# Designing an antibody Fv against a DUF7716 domain-containing protein

The target was a bacterial DUF7716 domain-containing protein.

Target sequence: MKHNQSIKINDLIDFLKAQKKELTYCVYGKGSSDQATLKTDCVIDEYSEITDDDEEIFPKYITQNNLEFWFTDELLEDVTFNALKQKMSATNEEILKAIKHYNEYDSFMKL

Starting Fv, numbered sequentially along each chain: VH: QITLKESGPTLVKPTQTLTLTCTFSGFSLGTGVILVSWIRQPPGKALEWLASILVNGDKFYNPSLKSRLTVTKDTSKNQVVLTMTNMDPVDTATYYCARFSSPENFYWGQGTLVTVSS VL: DIQMTQSPSSLSTSVGDRVTITCRASQDIEIYLAWYQQKPGKAPKLLIYDGDKLQSGVASRFSGSGSGTDFTFTISSLQPEDVATYFCQQEYSPLLTFGQGTKLEIK

Computed backbone of the complex, before any changes:
Amino acid sequence: MKHNQSIKINDLIDFLKAQKKELTYCVYGKGSSDQATLKTDCVIDEYSEITDDDEEIFPKYITQNNLEFWFTDELLEDVTFNALKQKMSATNEEILKAIKHYNEYDSFMKL
Amino acid sequence: QITLKESGPTLVKPTQTLTLTCTFSGFSLGTGVILVSWIRQPPGKALEWLASILVNGDKFYNPSLKSRLTVTKDTSKNQVVLTMTNMDPVDTATYYCARFSSPENFYWGQGTLVTVSS
Amino acid sequence: DIQMTQSPSSLSTSVGDRVTITCRASQDIEIYLAWYQQKPGKAPKLLIYDGDKLQSGVASRFSGSGSGTDFTFTISSLQPEDVATYFCQQEYSPLLTFGQGTKLEIK
Repeated sequence: MKHNQSIKINDLIDFLKAQKKELTYCVYGKGSSDQATLKTDCVIDEYSEITDDDEEIFPKYITQNNLEFWFTDELLEDVTFNALKQKMSATNEEILKAIKHYNEYDSFMKL
Repeated sequence: QITLKESGPTLVKPTQTLTLTCTFSGFSLGTGVILVSWIRQPPGKALEWLASILVNGDKFYNPSLKSRLTVTKDTSKNQVVLTMTNMDPVDTATYYCARFSSPENFYWGQGTLVTVSS
Repeated sequence: DIQMTQSPSSLSTSVGDRVTITCRASQDIEIYLAWYQQKPGKAPKLLIYDGDKLQSGVASRFSGSGSGTDFTFTISSLQPEDVATYFCQQEYSPLLTFGQGTKLEIK
């Protein structure tokens, strides 16, 4: 997995279930993450930068493609680990629901 | 045919560290959603779960024993290794490794009796 | 931790009798419960998985039922070779937990 890569949400979750962290990243997509499904495309890229003037500068690819910030790698990893700790056979659909729940409520979803 | 075999010392002195190795055949740790677990059973007593490792490397420990336990995997050797520090006579038990994969794939090793005495 | 409460702790009955053992989970575990038979000096033998599915090679007199928190294991007609300890194990969480066991004896 690498920066500027477009993948399905399903493949992102498979990656989270199968891999230890190798790089820092954020996940970006078109529109709201609330509408994302396992079939939705997302983009892996760097964290934004904050300038001396308190402006947030997103990666060039993100800006050029009108993508919005969805999730940090830390949120995704913490939620995925918590879900698997609760239920070892958690499906990608259940994990996506847990990610959205955490993103909205700042708390882990009960599986 | 899936098999698991525990190996390691059968006699350990109090305070020593126990290292047990579970060696697999008939499957690979690098594929699928597979949980490999260490479980012990003191003579005449119930089974007690010690530690598990998922194929993705996530590790889970019995909270009451966590400070004494380390589980690691070596996918190239099809092995999972348990280390348990500061052994005491109350830790005398048969130690099993087992594979848990939902559904239907529950396999246990034959077990190895570890006696802790001076 | 998901606690498994099994009952009875022991049972003595006659050949041909129906045997029922129960297991309750401290939280909803869906169908993810296994039943084992263990004879002295032997590793546990899986009989039932996913609550009600019979493991290959296991006699049809053994059965399981239930979902959620309440599970039942049944031997329809007890045979002499069924003398053993039986226990449940939740397969929901990787933090594995086991019932304390039921020692089954013949009168």

All structures and binding outcomes here were predicted by computation, and none came from an assay.

## The CDR3 loops and their neighbours

Round 1 tried light-chain E30A/E91S/P94I. With these mutations in place, the target was predicted to be engaged far worse than by the starting design, which remained the incumbent. Light-chain Glu30 had formed a salt bridge with target Lys87, Glu91 had grazed target Met88, and Pro94 had rested against target Leu84, Lys85 and Met88. The variant had no reliable pose. Losing the charge pair or the rigid proline could have mattered, but their effects were not separated.

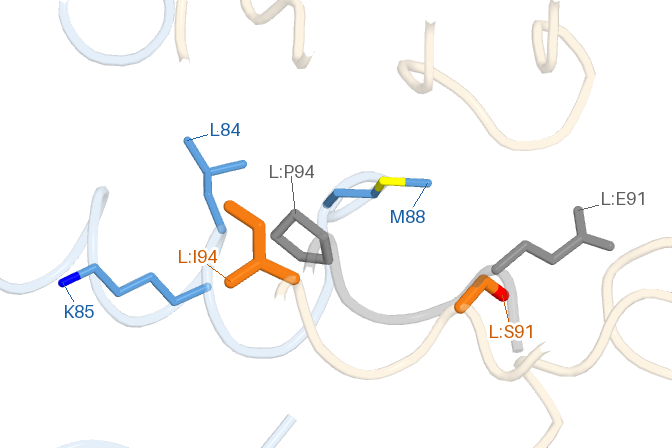
Light-chain P94I and E91S are shown near target Leu84, Lys85 and Met88, with old side chains gray, new ones orange and target residues blue. Each close-up shows one of several predicted models, with close polar atoms joined by dashes; only those that persist from model to model count as bonds in the text.

In round 2, the computed binding call for heavy-chain F100Y was essentially no change, and the mutation was not kept. Phe100 had made no steady contact, whereas the tyrosine lay against target Met88. The pose shifted, bringing heavy-chain Ile34, Leu54 and Val55 onto target Lys17, Leu84 and Phe81, respectively. Heavy-chain Asn56 meanwhile lost its hold on target Lys17 and Ala18, so gains and losses may have cancelled.

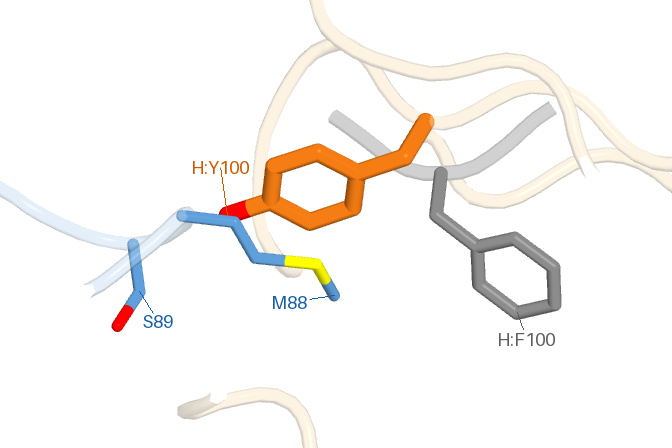
Heavy-chain F100Y is shown beside target Met88 and Ser89, with the old binder laid onto the new pose.

Round 3 combined heavy-chain S102H with light-chain Q27D/P94Q. From what the model said, the set likely diminished binding greatly. Heavy-chain Ser102 and light-chain Gln27 had only brushed target Ser89 and Lys110, respectively. Light-chain Pro94 had been more closely involved, making its replacement by a flexible, polar glutamine a plausible cause, though no dependable pose emerged to support this.

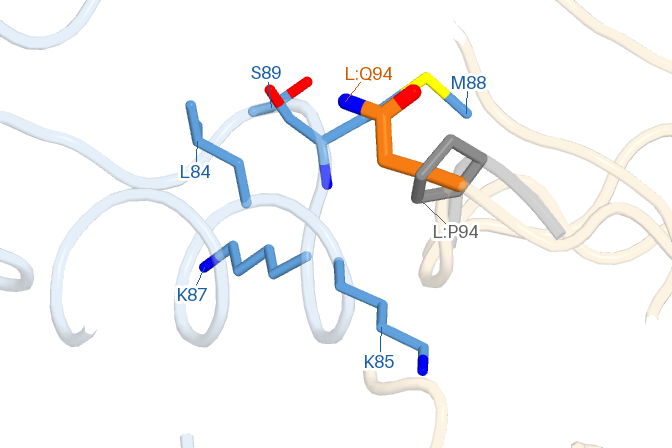
Light-chain P94Q is overlaid on the earlier pose near target Leu84, Lys85 and Met88.

Round 4 paired heavy-chain N56G with light-chain Y32A/P94Y, which was predicted to render the Fv far less potent at binding than the incumbent. Heavy-chain Asn56 had touched target Lys17 and Ala18 and hydrogen-bonded to the Lys17 backbone, while light-chain Tyr32 had skimmed target Lys87. The mutations stripped back both side chains and put a large ring in place of light-chain Pro94. The complex could not be placed with confidence, and no single mutation could be blamed.

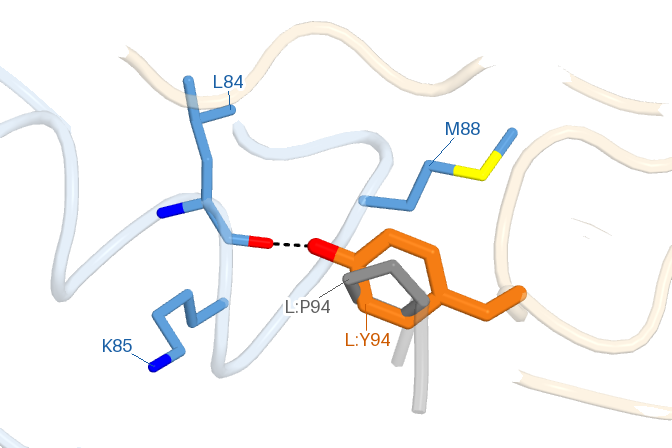
Light-chain P94Y is shown with target Leu84, Lys85 and Met88.

With light-chain Y32D/Y92R/S93P in place for round 5, modelled engagement was far worse than the incumbent's. Light-chain Tyr92 had lain against target Gln86 and Lys87 and hydrogen-bonded to the backbones of target Met88 and Leu111. Light-chain Ser93 had bonded to the backbone of target Lys85. No trustworthy pose remained. Arginine may have been unwelcome beside the lysines, and proline, which cannot donate a hydrogen bond, may have distorted CDR-L3.

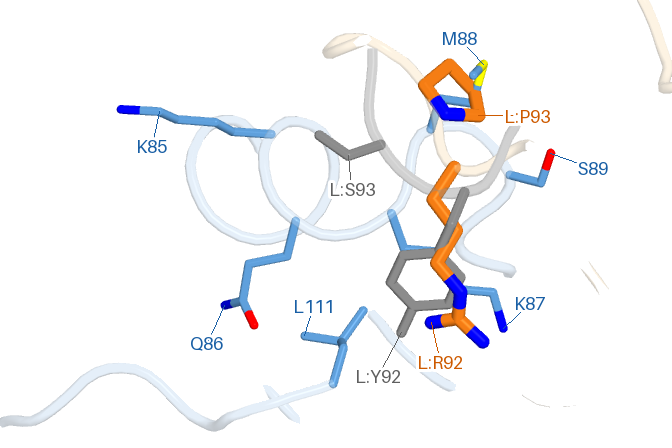
Light-chain Y92R/S93P is overlaid on the earlier pose beside target Lys85 through Ser89 and Leu111.

## CDR-H2 and the helix around target Phe81

In round 6, the predicted binding call for heavy-chain D58G was a large loss. Asp58 had sat against target Phe81, and the glycine variant found no convincing pose. Glycine both removes the side chain and frees the backbone, so the aspartate may have supported the shape of CDR-H2 as well as its contact.

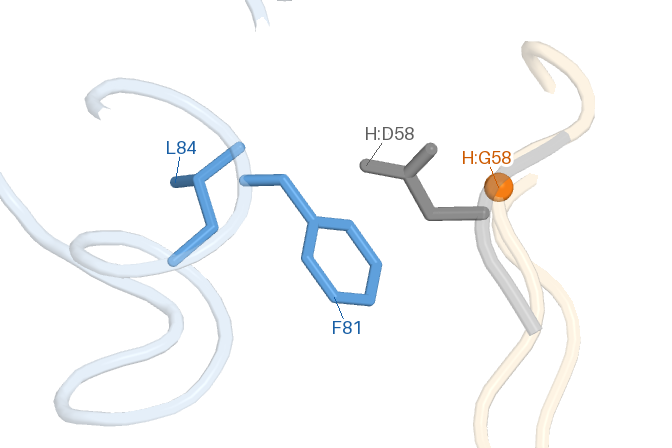
Heavy-chain D58G is overlaid on the earlier pose near target Phe81 and Leu84.

Round 7 tested heavy-chain L54F. According to the model, it likely enhanced binding, and the variant became the incumbent. Leu54 had lacked a steady contact, but phenylalanine reached target Phe81, Leu84 and Lys85. A flat aromatic ring plausibly suited this patch, where the lysine's hydrocarbon stem adjoins two hydrophobic side chains. The pose also shifted: heavy-chain Val55 met target Gln19 and Phe81, and heavy-chain Asn56 left target Lys17 and Ala18 for Phe81.

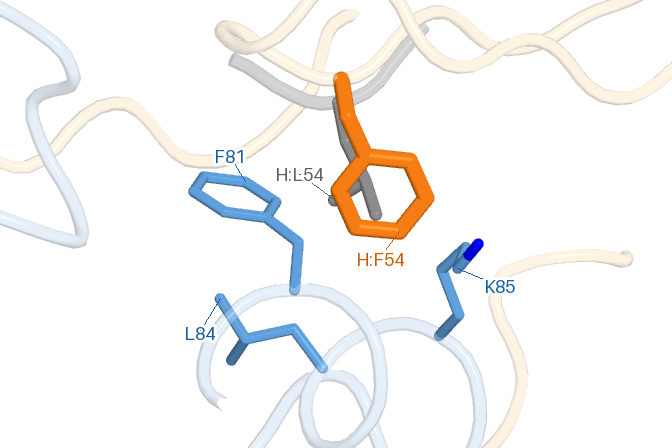
Heavy-chain L54F is shown with target Phe81, Leu84 and Lys85, with the old binder laid onto the new pose.

Heavy-chain F54W, in round 8, was expected to leave the Fv a far less potent binder than the incumbent. Phenylalanine had fitted against target Phe81, Leu84 and Lys85, whereas tryptophan gave no reliable pose. Being aromatic was apparently not enough, and the larger double ring may have exceeded the available space.

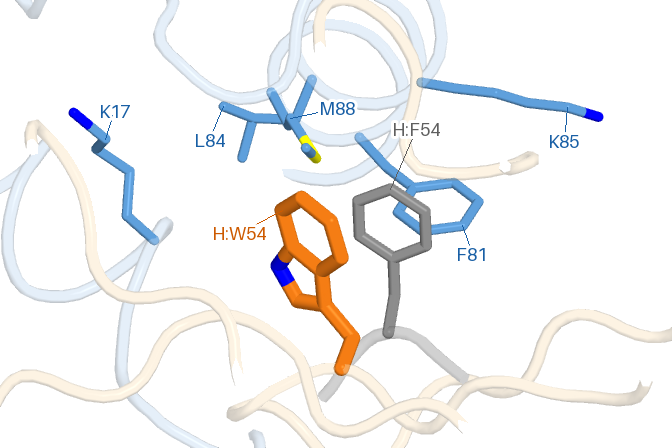
Heavy-chain F54W is shown among target Lys17, Phe81, Leu84, Lys85 and Met88.

## Around the target's Lys87 to Ser89 loop

With heavy-chain L35Y in place for round 9, the target was predicted to be engaged far worse than by the incumbent. Leu35, in CDR-H1, had made a nonpolar contact with target Met88. The variant could not be positioned reliably, perhaps because a longer side chain with a polar tip crowded the methionine.

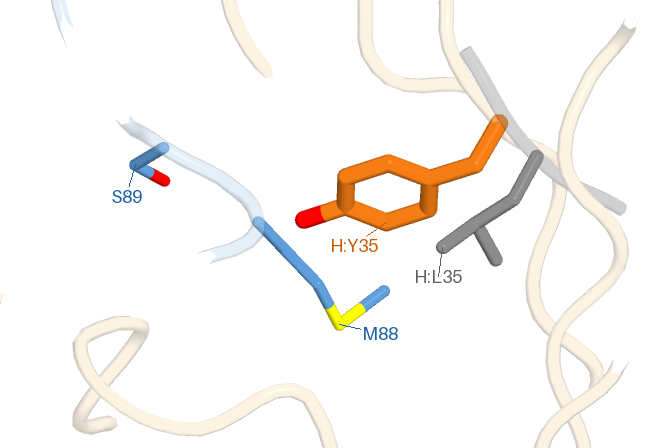
Heavy-chain L35Y is shown next to target Met88 and Ser89.

Round 10 took light-chain Y92R alone, and the computed binding call was a large loss. In the incumbent, Tyr92 leaned on target Lys87 and shared a backbone-to-backbone hydrogen bond with target Met88. Arginine yielded no credible pose. It could in principle have kept the backbone bond, so the likelier causes were the missing ring and a positive charge beside the lysine.

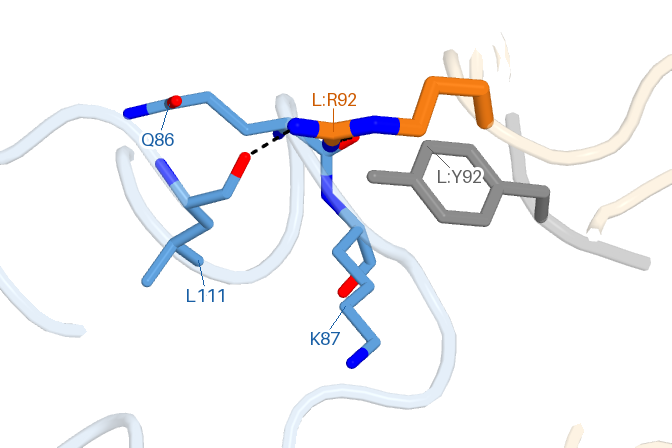
Light-chain Y92R is shown with target Gln86, Lys87 and Leu111.

Round 11 introduced light-chain E91M, which, from what the model said, likely diminished binding sharply. Glu91 had made a backbone hydrogen bond to target Ser89, and methionine instead settled against target Met88. The pose moved, taking heavy-chain Phe54 off target Phe81 and Lys85, and heavy-chain Val55 off target Gln19. A local hydrophobic contact thus seemed to come at the expense of the other chain's fit.

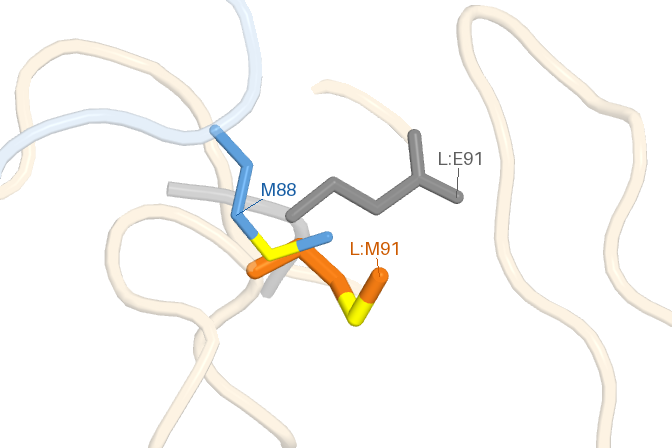
Light-chain E91M is shown beside target Met88.

## Across the heavy-chain and light-chain surfaces

Round 12 joined heavy-chain T31N/F54I to light-chain P94F, a set predicted to make the Fv far less potent at binding than the incumbent. Heavy-chain Thr31 had touched target Lys20, heavy-chain Phe54 had covered the Phe81 patch on the target, and light-chain Pro94 had met target Lys85 and Met88. No dependable pose was found. Branched isoleucine may have been a poor substitute for the ring, but either other mutation could also have contributed.

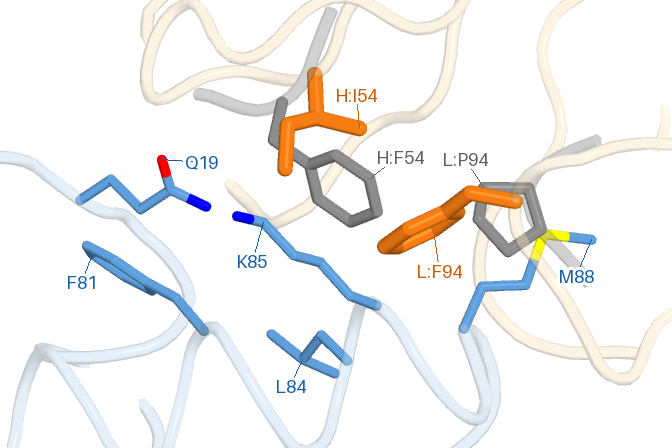
Light-chain P94F and heavy-chain F54I are shown with target Gln19, Phe81, Leu84, Lys85 and Met88.

With heavy-chain F60L/F100Y and light-chain E91Q in place for round 13, modelled engagement was better than the incumbent's, and all three were carried forward. Heavy-chain Leu60 gave up the contact that phenylalanine had made with target Lys85. Heavy-chain Tyr100 kept its predecessor's contact with target Met88 but not with Ser89. Light-chain Gln91 only grazed those two residues, without the earlier hydrogen bond.

Elsewhere, light-chain Pro94 gained target Lys87, while heavy-chain Glu104 and Phe106 lost target Ser89 and Met88, respectively. These contacts did not explain the improvement. Heavy-chain F100Y had been neutral alone on the starting design, and no single mutation could be credited here.

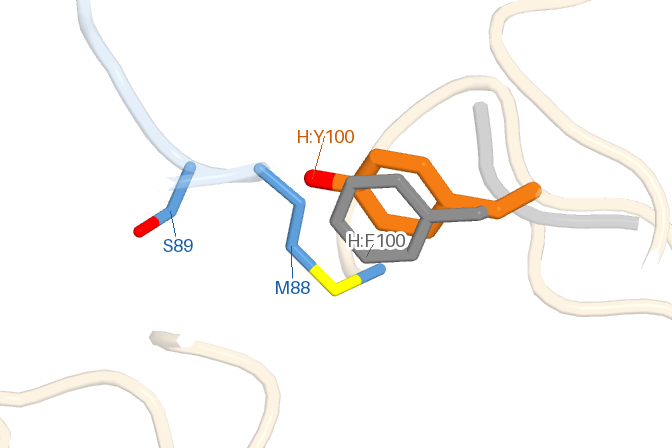
Heavy-chain F100Y is shown with target Met88 and Ser89.

In round 14, the predicted binding call for heavy-chain V55W/N56D with light-chain S93D was a large loss. Heavy-chain Trp55 kept valine's contacts with target Gln19 and Phe81 but exchanged Ala18 for Lys85. Heavy-chain Asp56 traded target Phe81 for a salt bridge with Lys85, and light-chain position 93 remained marginal. Heavy-chain Gly32 and Val33 gained backbone hydrogen bonds to target Gln19 and Lys17. However, heavy-chain Phe54 lost target Phe81 and Leu84, and light-chain Pro94 lost target Lys85. The new polar bonds apparently could not repay that lost packing.

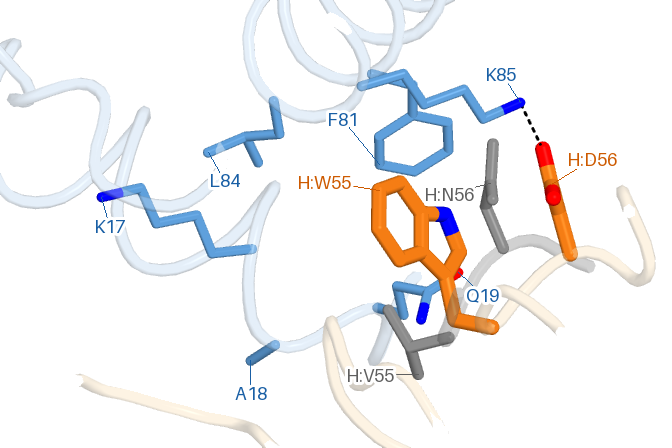
Heavy-chain V55W/N56D is shown with target Lys17 through Gln19, Phe81, Leu84 and Lys85.

Round 15 combined heavy-chain F54W/N56Q with light-chain Y32Q. By the model's account, this likely weakened binding severely. Both heavy-chain residues had contacted target Phe81, and light-chain Tyr32 had rested on target Lys87 and Ser89. The variant had no reliable pose, as with F54W alone, so little could be learned about the two glutamines.

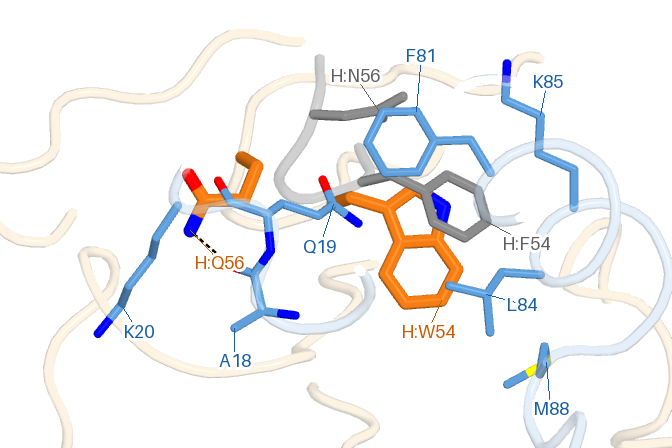
Heavy-chain F54W/N56Q is shown near target residues including Gln19, Phe81, Leu84 and Lys85.

## The CDR-H1 edge and the central contacts

Heavy-chain G30S, in round 16, was expected to leave the Fv about as potent a binder as the incumbent, and it was not kept. Glycine had lightly touched target Ala18 and Lys20, and serine added only a faint contact with target Gln19. A small polar group at this edge seemed to make little difference.

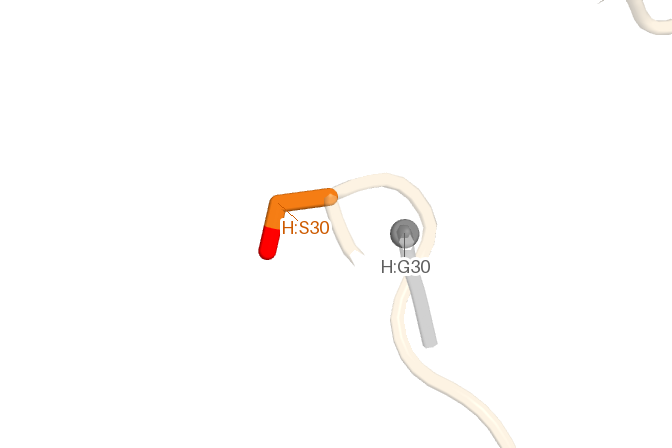
Heavy-chain G30S is shown with no target residue near enough to be drawn.

With heavy-chain G30L/F54W and light-chain E30R in place for round 17, predicted engagement was far worse than the incumbent's. Heavy-chain Gly30 had been peripheral, while light-chain Glu30 had paired with target Lys87 despite lying near target Glu94. Arginine could have eased repulsion from that glutamate but would have opposed the lysine. No convincing pose emerged, and disruption of the target Phe81 contact by F54W may have sufficed.

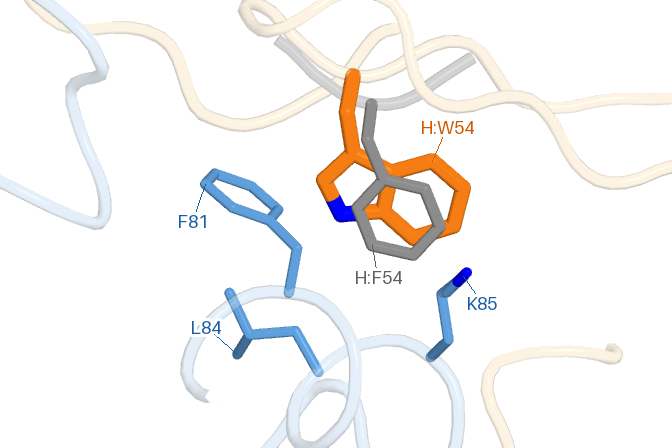
Heavy-chain F54W is overlaid on the earlier pose beside target Phe81, Leu84 and Lys85.

In round 18, the computed binding call for heavy-chain L35F/Y100L with light-chain Y92E was a large loss. All three positions had bordered target Met88: heavy-chain Leu35 faintly, heavy-chain Tyr100 through packing, and light-chain Tyr92 through its backbone bond. The variant could not be placed confidently. Glutamate might have complemented target Lys87, but any such benefit was apparently outweighed by reshaping the methionine's surroundings.

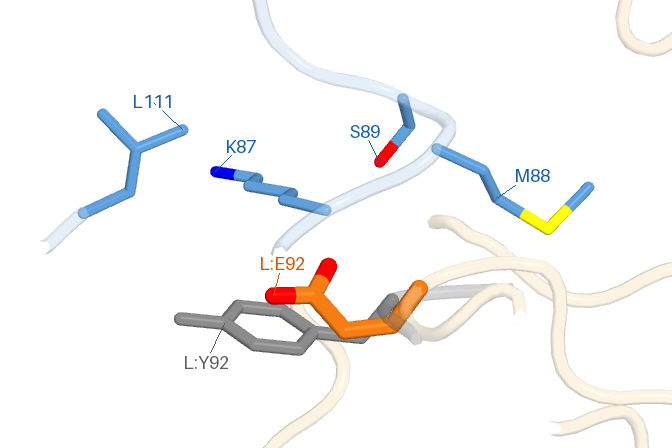
Light-chain Y92E is shown with target Lys87, Met88, Ser89 and Leu111.

## The best design and what the target favored

The best design came from round 13 and carried heavy-chain L54F/F60L/F100Y and light-chain E91Q. It was predicted to bind far better than the starting Fv, with moderate confidence in the modelled interface.

Its sequence: VH: QITLKESGPTLVKPTQTLTLTCTFSGFSLGTGVILVSWIRQPPGKALEWLASIFVNGDKLYNPSLKSRLTVTKDTSKNQVVLTMTNMDPVDTATYYCARYSSPENFYWGQGTLVTVSS VL: DIQMTQSPSSLSTSVGDRVTITCRASQDIEIYLAWYQQKPGKAPKLLIYDGDKLQSGVASRFSGSGSGTDFTFTISSLQPEDVATYFCQQQYSPLLTFGQGTKLEIK

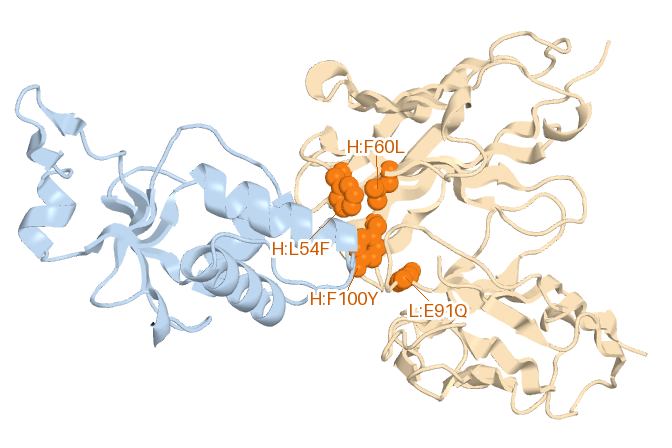
The whole final complex is shown with the target pale blue, the binder pale orange and side chains that differ from the start as orange spheres.

On the heavy chain, the predictions favored phenylalanine at position 54 against target Phe81, Leu84 and Lys85, the only gain traced to a single mutation. Heavy-chain Val55 and Asn56 added packing on target Phe81, and Asp58 formed a salt bridge with target Lys85. An aromatic ring at heavy-chain position 100 met target Met88.

On the light chain, the favored design held target Lys87 with acidic Glu30 and aromatic Tyr32 and Tyr92, while nonpolar Pro94 and Leu96 lay against target Met88. Every variant that replaced Pro94 fared far worse, although each carried other mutations too.

The predictions argued against extra bulk in the form of heavy-chain Trp54 or Tyr35, and against heavy-chain Gly58, light-chain Met91 and light-chain Arg92. New contacts did not pay off when they came with heavy-chain Phe54 leaving target Phe81.